# Mutating a nanobody against a DUF951 protein

Target, a DUF951 domain-containing protein from the Terrabacteria group: MADRPVLELWLGDVLQLRRSHPCGANTWQVVRLGADIGLVCRGCGRRVLIERRRLESRFVRFERRGDQALSAALVPVPRDSERSP

Starting nanobody: QVQLVESGGGLVQAGGSLRLSCAASGSISNILYMGWYRQAPGKQRELVATISKGGSTVYADSVKGRFTISRDNAKNTVYLQMNSLKPEDTAVYYCRHHILPGGNLEAYWGQGTQVTVSS

Backbone model:
Amino acid sequence: MADRPVLELWLGDVLQLRRSHPCGANTWQVVRLGADIGLVCRGCGRRVLIERRRLESRFVRFERRGDQALSAALVPVPRDSERSP
Amino acid sequence: QVQLVESGGGLVQAGGSLRLSCAASGSISNILYMGWYRQAPGKQRELVATISKGGSTVYADSVKGRFTISRDNAKNTVYLQMNSLKPEDTAVYYCRHHILPGGNLEAYWGQGTQVTVSS
């Protein structure tokens, strides 16, 4: 059926999500890229990890784009299985 | 506030080597990434190398095997050892750090240092 566009996230992106944080803010900054996405609430500074699919379902828009070059270079690698025999 | 100062650029013949340094000063805490970018005339700025807080490194394909990024944690300084330089490496090289001091990610640029590789 329809292709589901992959939301391309960059480290440092500031984005708006549909559901506000309890502090009343609804903007977040991307501080970690990986299998899960690290976000920091712009209103209160709390950090959360969110699954990419859950982030995509709540995504409204980008307010500011982060570092594309760095983000493209960061290949998703599971931290717990980084070592290779 | 954080200031980044690059040094070590210059003119070198092809096949030669240079070592760039980038020292960070100011209120520095929790540096997540330290990196080097470059911009040649008429081209977009590109990532050359980055090193994470944990020591993991990433290099652009064009510099793998020739360039080595390293850091001195005590001095908040990142280095770029550039060996086997080619004329294609000619560019202004910029240091950039990504820092998470409190709740927001901050990114800083240095002023840049010119590297010129003559054939």
């Amino acid at each position: 059926m329809a292709d589901r566009p992959v939301l391309e996230l960059w480290l440092g992106d500031v984005l708006q999500l549909r559901r506000s944080h309890p502090c009343g803010a609804n903007t977040w900054q991307v501080v970690r890229l990986g299998a899960d996405i690290g976000l920091v609430c712009r209103g209160c500074g709390r950090r959360v990890l969110i699954e990419r699919r859950r982030l995509e379902s709540r995504f409204v828009r980008f307010e500011r784009r982060g570092d594309q070059a760095l983000s493209a270079a960061l290949v998703p690698v599971p931290r717990d299985s980084e070592r290779s025999p | 506030q954080v200031q980044l100062v690059e040094s070590g650029g210059g003119l070198v013949q092809a096949g030669g080597s240079l070592r760039l340094s980038c020292a960070a000063s100011g209120s520095i805490s929790n540096i997540l990434y330290m990196g080097w970018y470059r911009q040649a005339p008429g081209k977009q700025r590109e990532l050359v190398a980055t090193i994470s807080k944990g020591g993991s490194t990433v290099y652009a394909d064009s510099v793998k095997g020739r360039f080595t990024i390293s850091r001195d944690n005590a001095k908040n300084t990142v280095y770029l050892q550039m060996n086997s330089l080619k004329p294609e490496d000619t560019a202004v090289y910029y240091c950039r750090h990504h820092i998470l001091p409190g709740g927001n990610l901050e990114a800083y640029w240095g002023q840049g240092t010119q590297v010129t590789v003559s054939s």

The site combines a helical patch on the target (A69, L70, A73 and L74), loop residues L11 and D67, and a strand-and-loop surface that includes Q29, V31 and V40 through R47. Numbering is sequential along each chain rather than following an antibody scheme. All structures and binding outcomes here are computed predictions, not measurements.

Each mutant is built on the current lead, the best design so far, and compared with it.

## The CDR3 tip and the helical patch

With V58I, G103H and N104G installed, the nanobody is predicted to be a superior binder. In CDR2, valine 58 touches only target A73, while the larger isoleucine also reaches L74. In CDR3, glycine 103 barely meets the target, whereas histidine lies against target C44 and G45 and hydrogen-bonds to the G45 backbone. N104G gives up glancing contacts with target V40 and R42. The added packing plausibly helps, though no mutation is tested alone. All three carry forward.

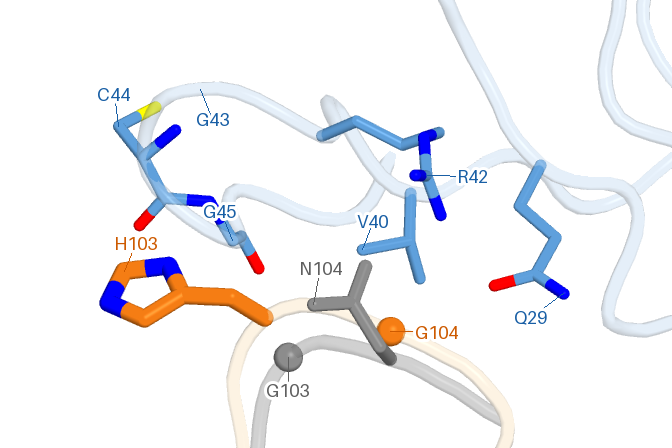
G103H and N104G near target Q29 and V40 to G45, with old side chains gray, new ones orange and target residues blue. The close-ups each come from a single predicted structure, whose polar contacts are dashed; a bond that most other predictions lack is treated as absent in the text.

## Around target L11

According to the structural model, Y33N with L105Y greatly decreases binding. In the lead, CDR1 residue Y33 rests against target L11, L70 and L74, while CDR3 residue L105 touches target L11 and Q29 and hydrogen-bonds to Q29 through the backbone. Small, polar asparagine is a poor substitute among leucines, and tyrosine may crowd position 105. The mutant cannot be placed reliably, so these explanations are inferred from the lead, which stays.

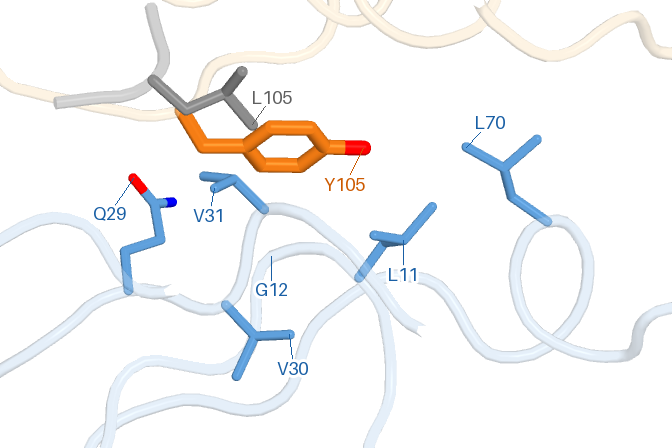
L105Y near target L11, G12, Q29 and V31.

One would expect the Y33L and H98I mutant to bind far more weakly than the current lead. Binder H98, in CDR3, sits against target L11, D67 and L70 and hydrogen-bonds to D67. Isoleucine cannot form that side-chain bond, and leucine at 33 lacks the broad face of a ring. No dependable pose emerges, suggesting that hydrophobicity alone is insufficient here.

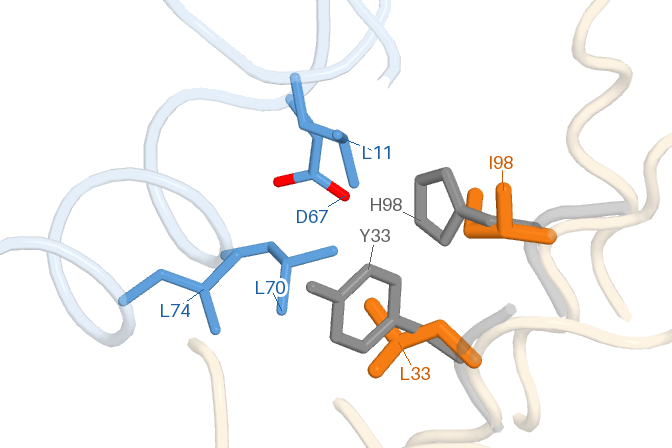
Y33L and H98I, overlaid on the lead's pose, with target L11, D67, L70 and L74.

## CDR1, CDR2 and the rim of the site

Introduced into the current lead, M34R and S52D produce a predicted gain in binding. Neither CDR1 position 34 nor CDR2 position 52 touches the target consistently, before or after, so the contacts do not explain the result. An indirect effect on loop shape is conceivable. Both mutations join the lead.

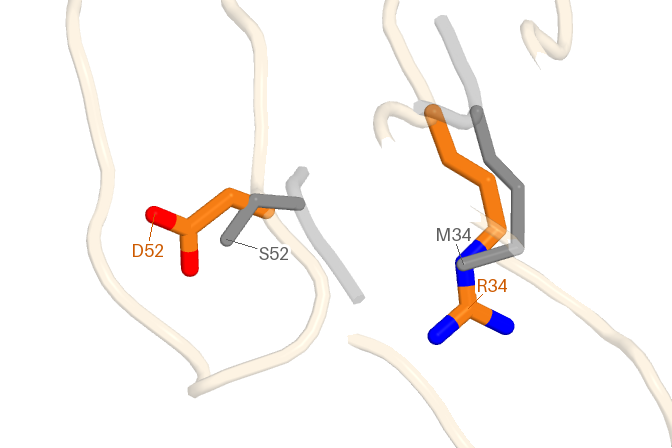
M34R and S52D, with no target residue near enough to draw.

The model suggests that L32I with Y33A leaves affinity much lower than before. Binder L32 only grazes target V31, but alanine at 33 removes the whole ring that meets three target leucines. That loss is the likelier cause, although without a reliable pose it remains an inference. The lead is unchanged.

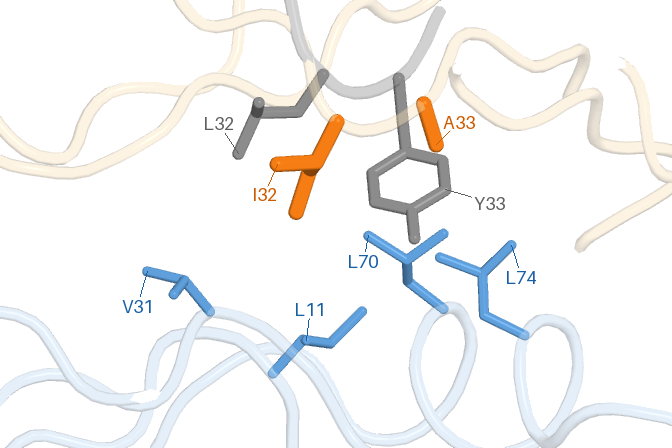
L32I and Y33A with target L11, V31, L70 and L74.

For K53S, G102R and H103Y, predicted affinity is about the same. CDR2 position 53 makes no lasting contact either way, and the new R102 just brushes target G45 and R47. Tyrosine at 103 loses the histidine's packing on target C44 and G45 and only skims V40. Small gains and losses may cancel, and none of these mutations is adopted here.

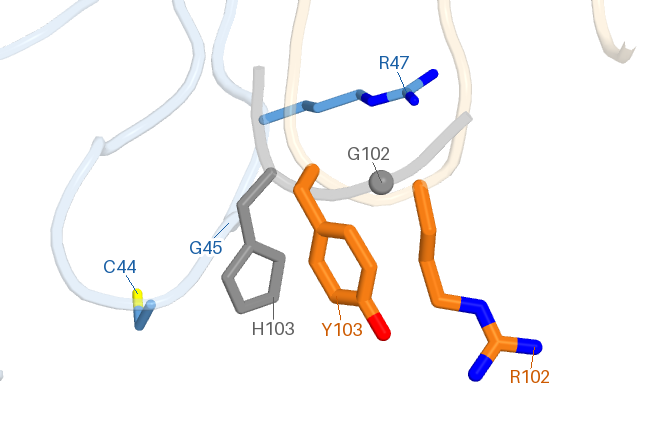
G102R and H103Y beside target C44, G45 and R47.

## Target D67 and the strand surface

With Y33D, R96G and L105F installed, the nanobody is expected to be a far inferior binder. Glycine removes the salt bridge from CDR3 residue R96 to target D67. Aspartate puts a charge among the target leucines, and phenylalanine adds bulk where binder L105 meets target L11. Any of these could explain why no credible complex forms in the model.

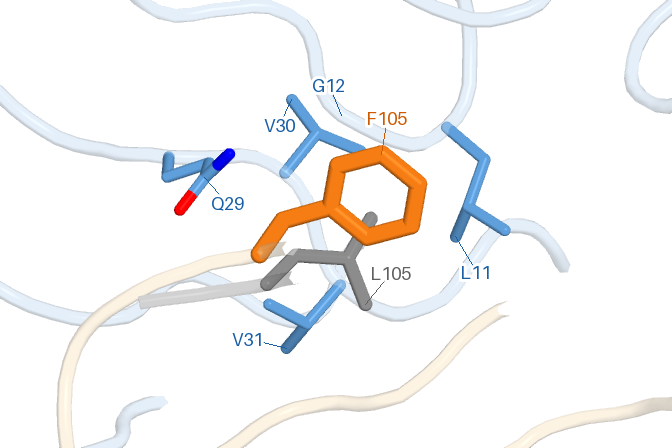
L105F, overlaid on the lead's pose, near target L11, G12, Q29 and V31.

According to the model, T50R, L100S and L105T sharply decrease binding. In the lead, CDR2 residue T50 contacts target L70, and CDR3 residue L100 lies against target V31 and R47. Arginine brings length and charge to a compact, hydrophobic contact, while serine and threonine shrink two nonpolar side chains. The pose becomes uncertain, and the three effects cannot be separated.

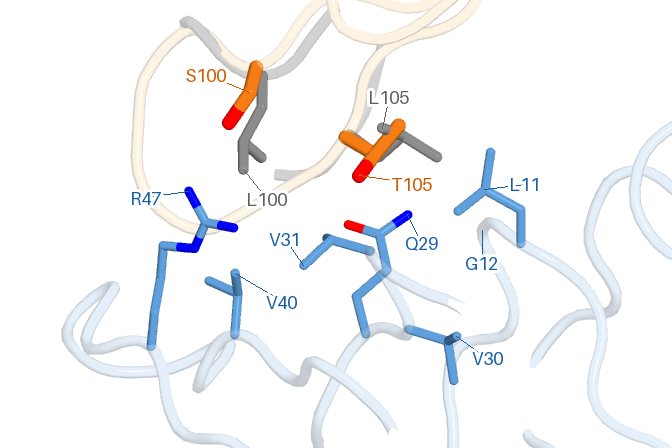
L100S and L105T, overlaid on the lead's pose, with target L11, Q29, V31 and R47.

One would expect the R96L and L100W mutant to bind much less tightly than the lead. Leucine cannot pair with the charge of target D67, and tryptophan may be too large for the spot beside target V31 and R47. The model settles on no trustworthy arrangement.

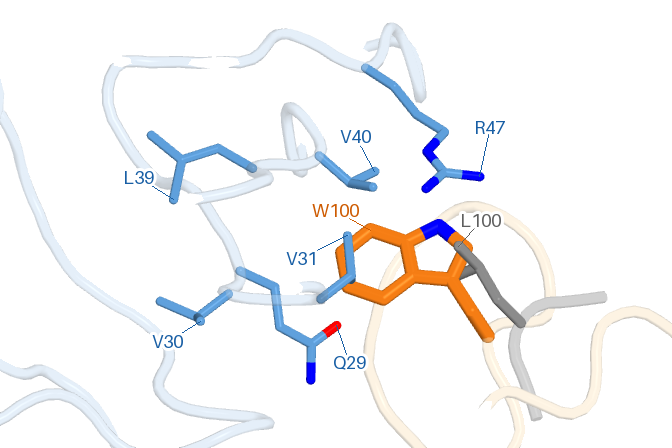
L100W, overlaid on the lead's pose, near target V31, V40 and R47.

Introduced into the lead, Y33T, L100I and G104P produce a large predicted loss of binding. Threonine cannot cover the target leucines as a ring does, and isoleucine shifts the branch point of the side chain facing target V31. Binder G104 hardly touches target Q29, but proline would restrict the CDR3 backbone there. With no reliable pose, each is only a possible cause.

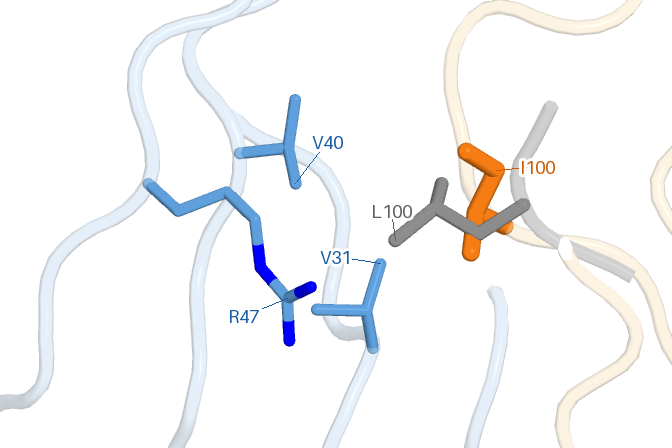
L100I, overlaid on the lead's pose, with target V31, V40 and R47.

## Binder positions facing the helix

The model suggests that N30T, Y33W and I58R leave affinity far below the lead's. CDR1 residue N30 has only a slight contact with target R47, making it a less likely cause. Tryptophan keeps position 33 aromatic but enlarges it, and arginine puts a charge where binder I58 meets the nonpolar target A73 and L74. The mutant's placement is unresolved.

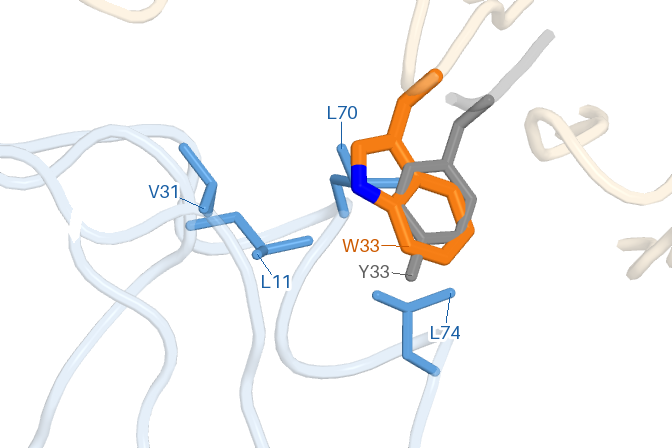
Y33W among target L11, V31, L70 and L74.

For Y33F with I58P, predicted affinity is severely compromised, again without a dependable pose. Phenylalanine removes only the hydroxyl, and binder Y33 shows no hydrogen bond to the target. Proline could distort the backbone at 58 and disturb packing on the target helix. This mutant therefore does not establish that the hydroxyl matters.

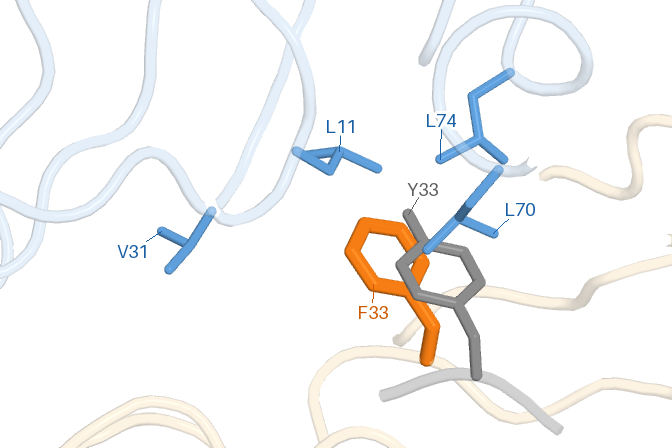
Y33F among target L11, V31, L70 and L74.

## Along CDR3

With T50G, H103R and L105D installed, the nanobody is predicted to be a much poorer binder. Glycine deletes the side chain touching target L70, and arginine replaces the ring beside target C44 and G45. Aspartate could keep the backbone bond to target Q29 but would set a charge against target L11. No convincing pose is available to distinguish these possibilities.

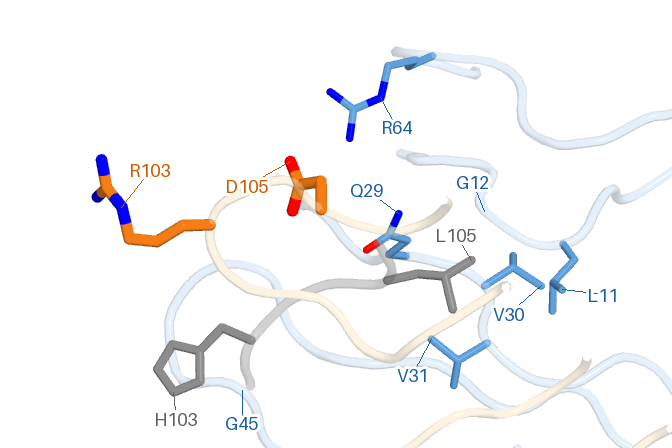
H103R and L105D, overlaid on the lead's pose, with target L11, Q29, V31 and G45.

According to the model, R96K with H98A decreases binding drastically and leaves the pose undetermined. Both positions engage target D67. Lysine retains the charge but lacks arginine's forked hydrogen-bonding group, while alanine loses the histidine's hydrogen bond and its packing on target L11 and L70. Keeping a positive charge appears insufficient, though lysine alone is untested.

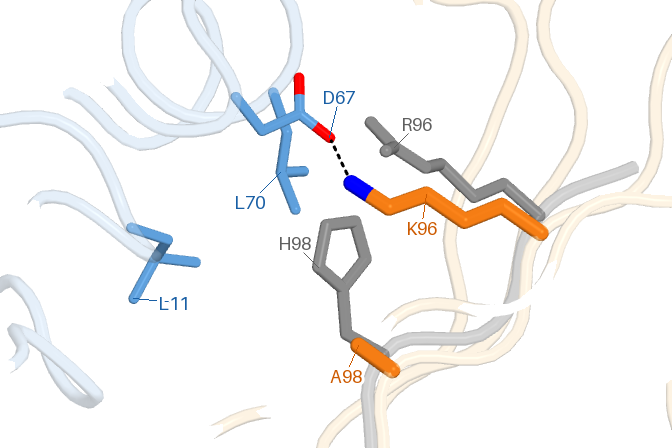
R96K and H98A with target L11, D67 and L70.

One would expect the L32T, R96L and G104K mutant to bind far more weakly. Binder positions 32 and 104 only brush target V31 and Q29, respectively, so the lost salt bridge to target D67 is the main suspect, although replacing glycine could also alter CDR3. Like every mutant that changes R96, this one has no reliable placement.

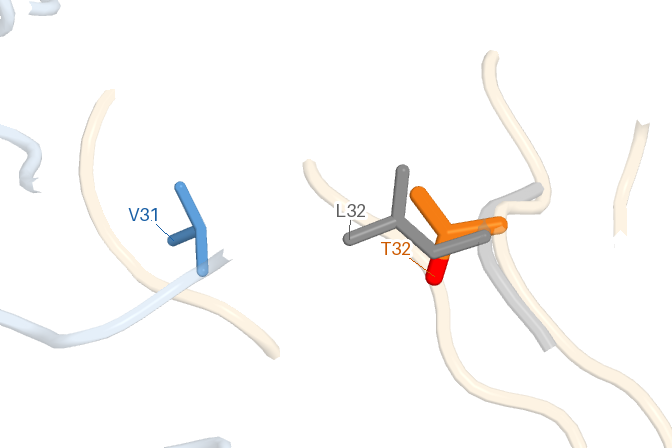
L32T, overlaid on the lead's pose, beside target V31.

Introduced into the lead, P101R and H103Y produce a gain in predicted binding. Proline 101 makes no consistent contact, and arginine only grazes target R47. The ring at 103 shifts from target C44 and G45 to G43 and C44, where glycine's lack of a side chain lets a flat ring approach closely. H103Y gave no net gain alongside K53S and G102R, so context seems to matter, and removing the proline may let the loop seat the tyrosine. Both mutations carry forward.

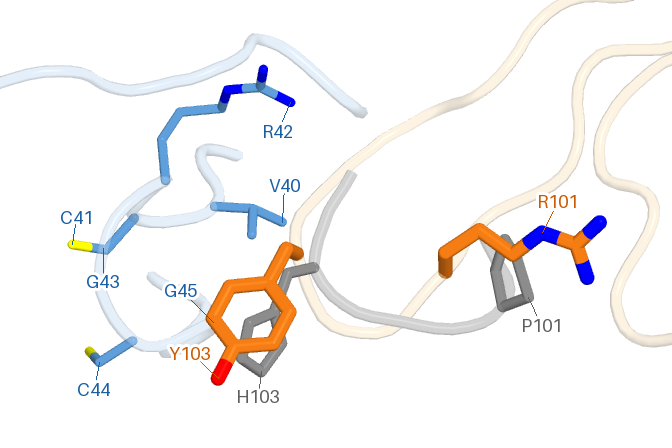
P101R and H103Y near target V40 to G45.

The model suggests that I58V with Y103G, which restores two starting residues, leaves affinity lower than before. In this lead, I58 touches only target A73, as does valine. Glycine 103, however, trades the packing on target G43 and C44 for faint contacts with V40 and R42. The missing ring is the more probable cause, and the lead stays.

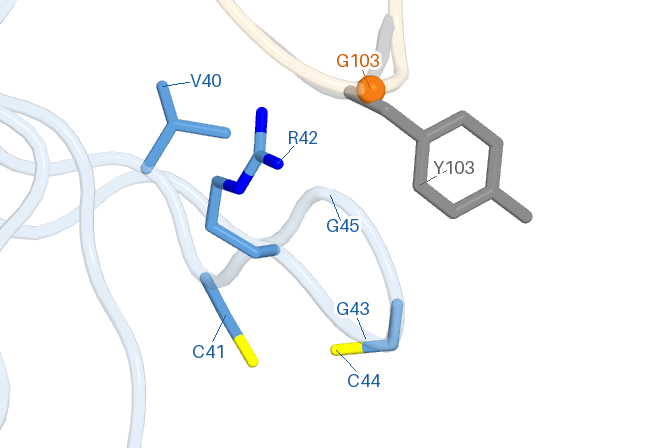
Y103G near target V40 to G45.

## The assembled interface

The best design overall carries M34R, S52D, V58I, P101R, G103Y and N104G. It is predicted to bind far better than the starting nanobody, with a confidently modelled interface.

Final sequence: QVQLVESGGGLVQAGGSLRLSCAASGSISNILYRGWYRQAPGKQRELVATIDKGGSTIYADSVKGRFTISRDNAKNTVYLQMNSLKPEDTAVYYCRHHILRGYGLEAYWGQGTQVTVSS

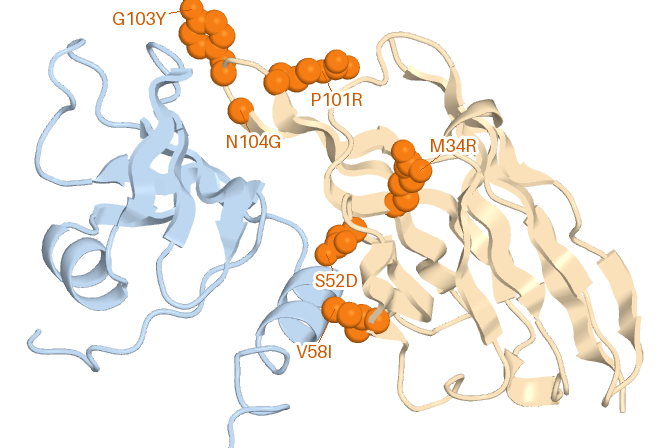
The final complex, with the target pale blue, the binder pale orange and side chains that differ from the start as orange spheres.

The predictions favor keeping the binder's original core. Y33 covers target L11, L70 and L74, while R96, H98 and framework Y37 supply a salt bridge and hydrogen bonds to target D67. Medium-sized hydrophobic side chains suit the flanks: binder L100 on target V31 and R47, binder L105 on target L11, and framework L47 on target A69 and L70. Compact T50 and aliphatic I58 complete the contact with the target helix. At the rim, the predictions favor an aromatic ring at binder position 103 against the target loop around C44, in a CDR3 that also carries R101 and G104.

They disfavor replacing binder Y33, T50, R96, H98, L100 or L105, and putting arginine or proline at 58. Every mutant that does so has a large predicted loss, but each carries several mutations, so these warnings are firmer for the core as a whole than for any single substitution.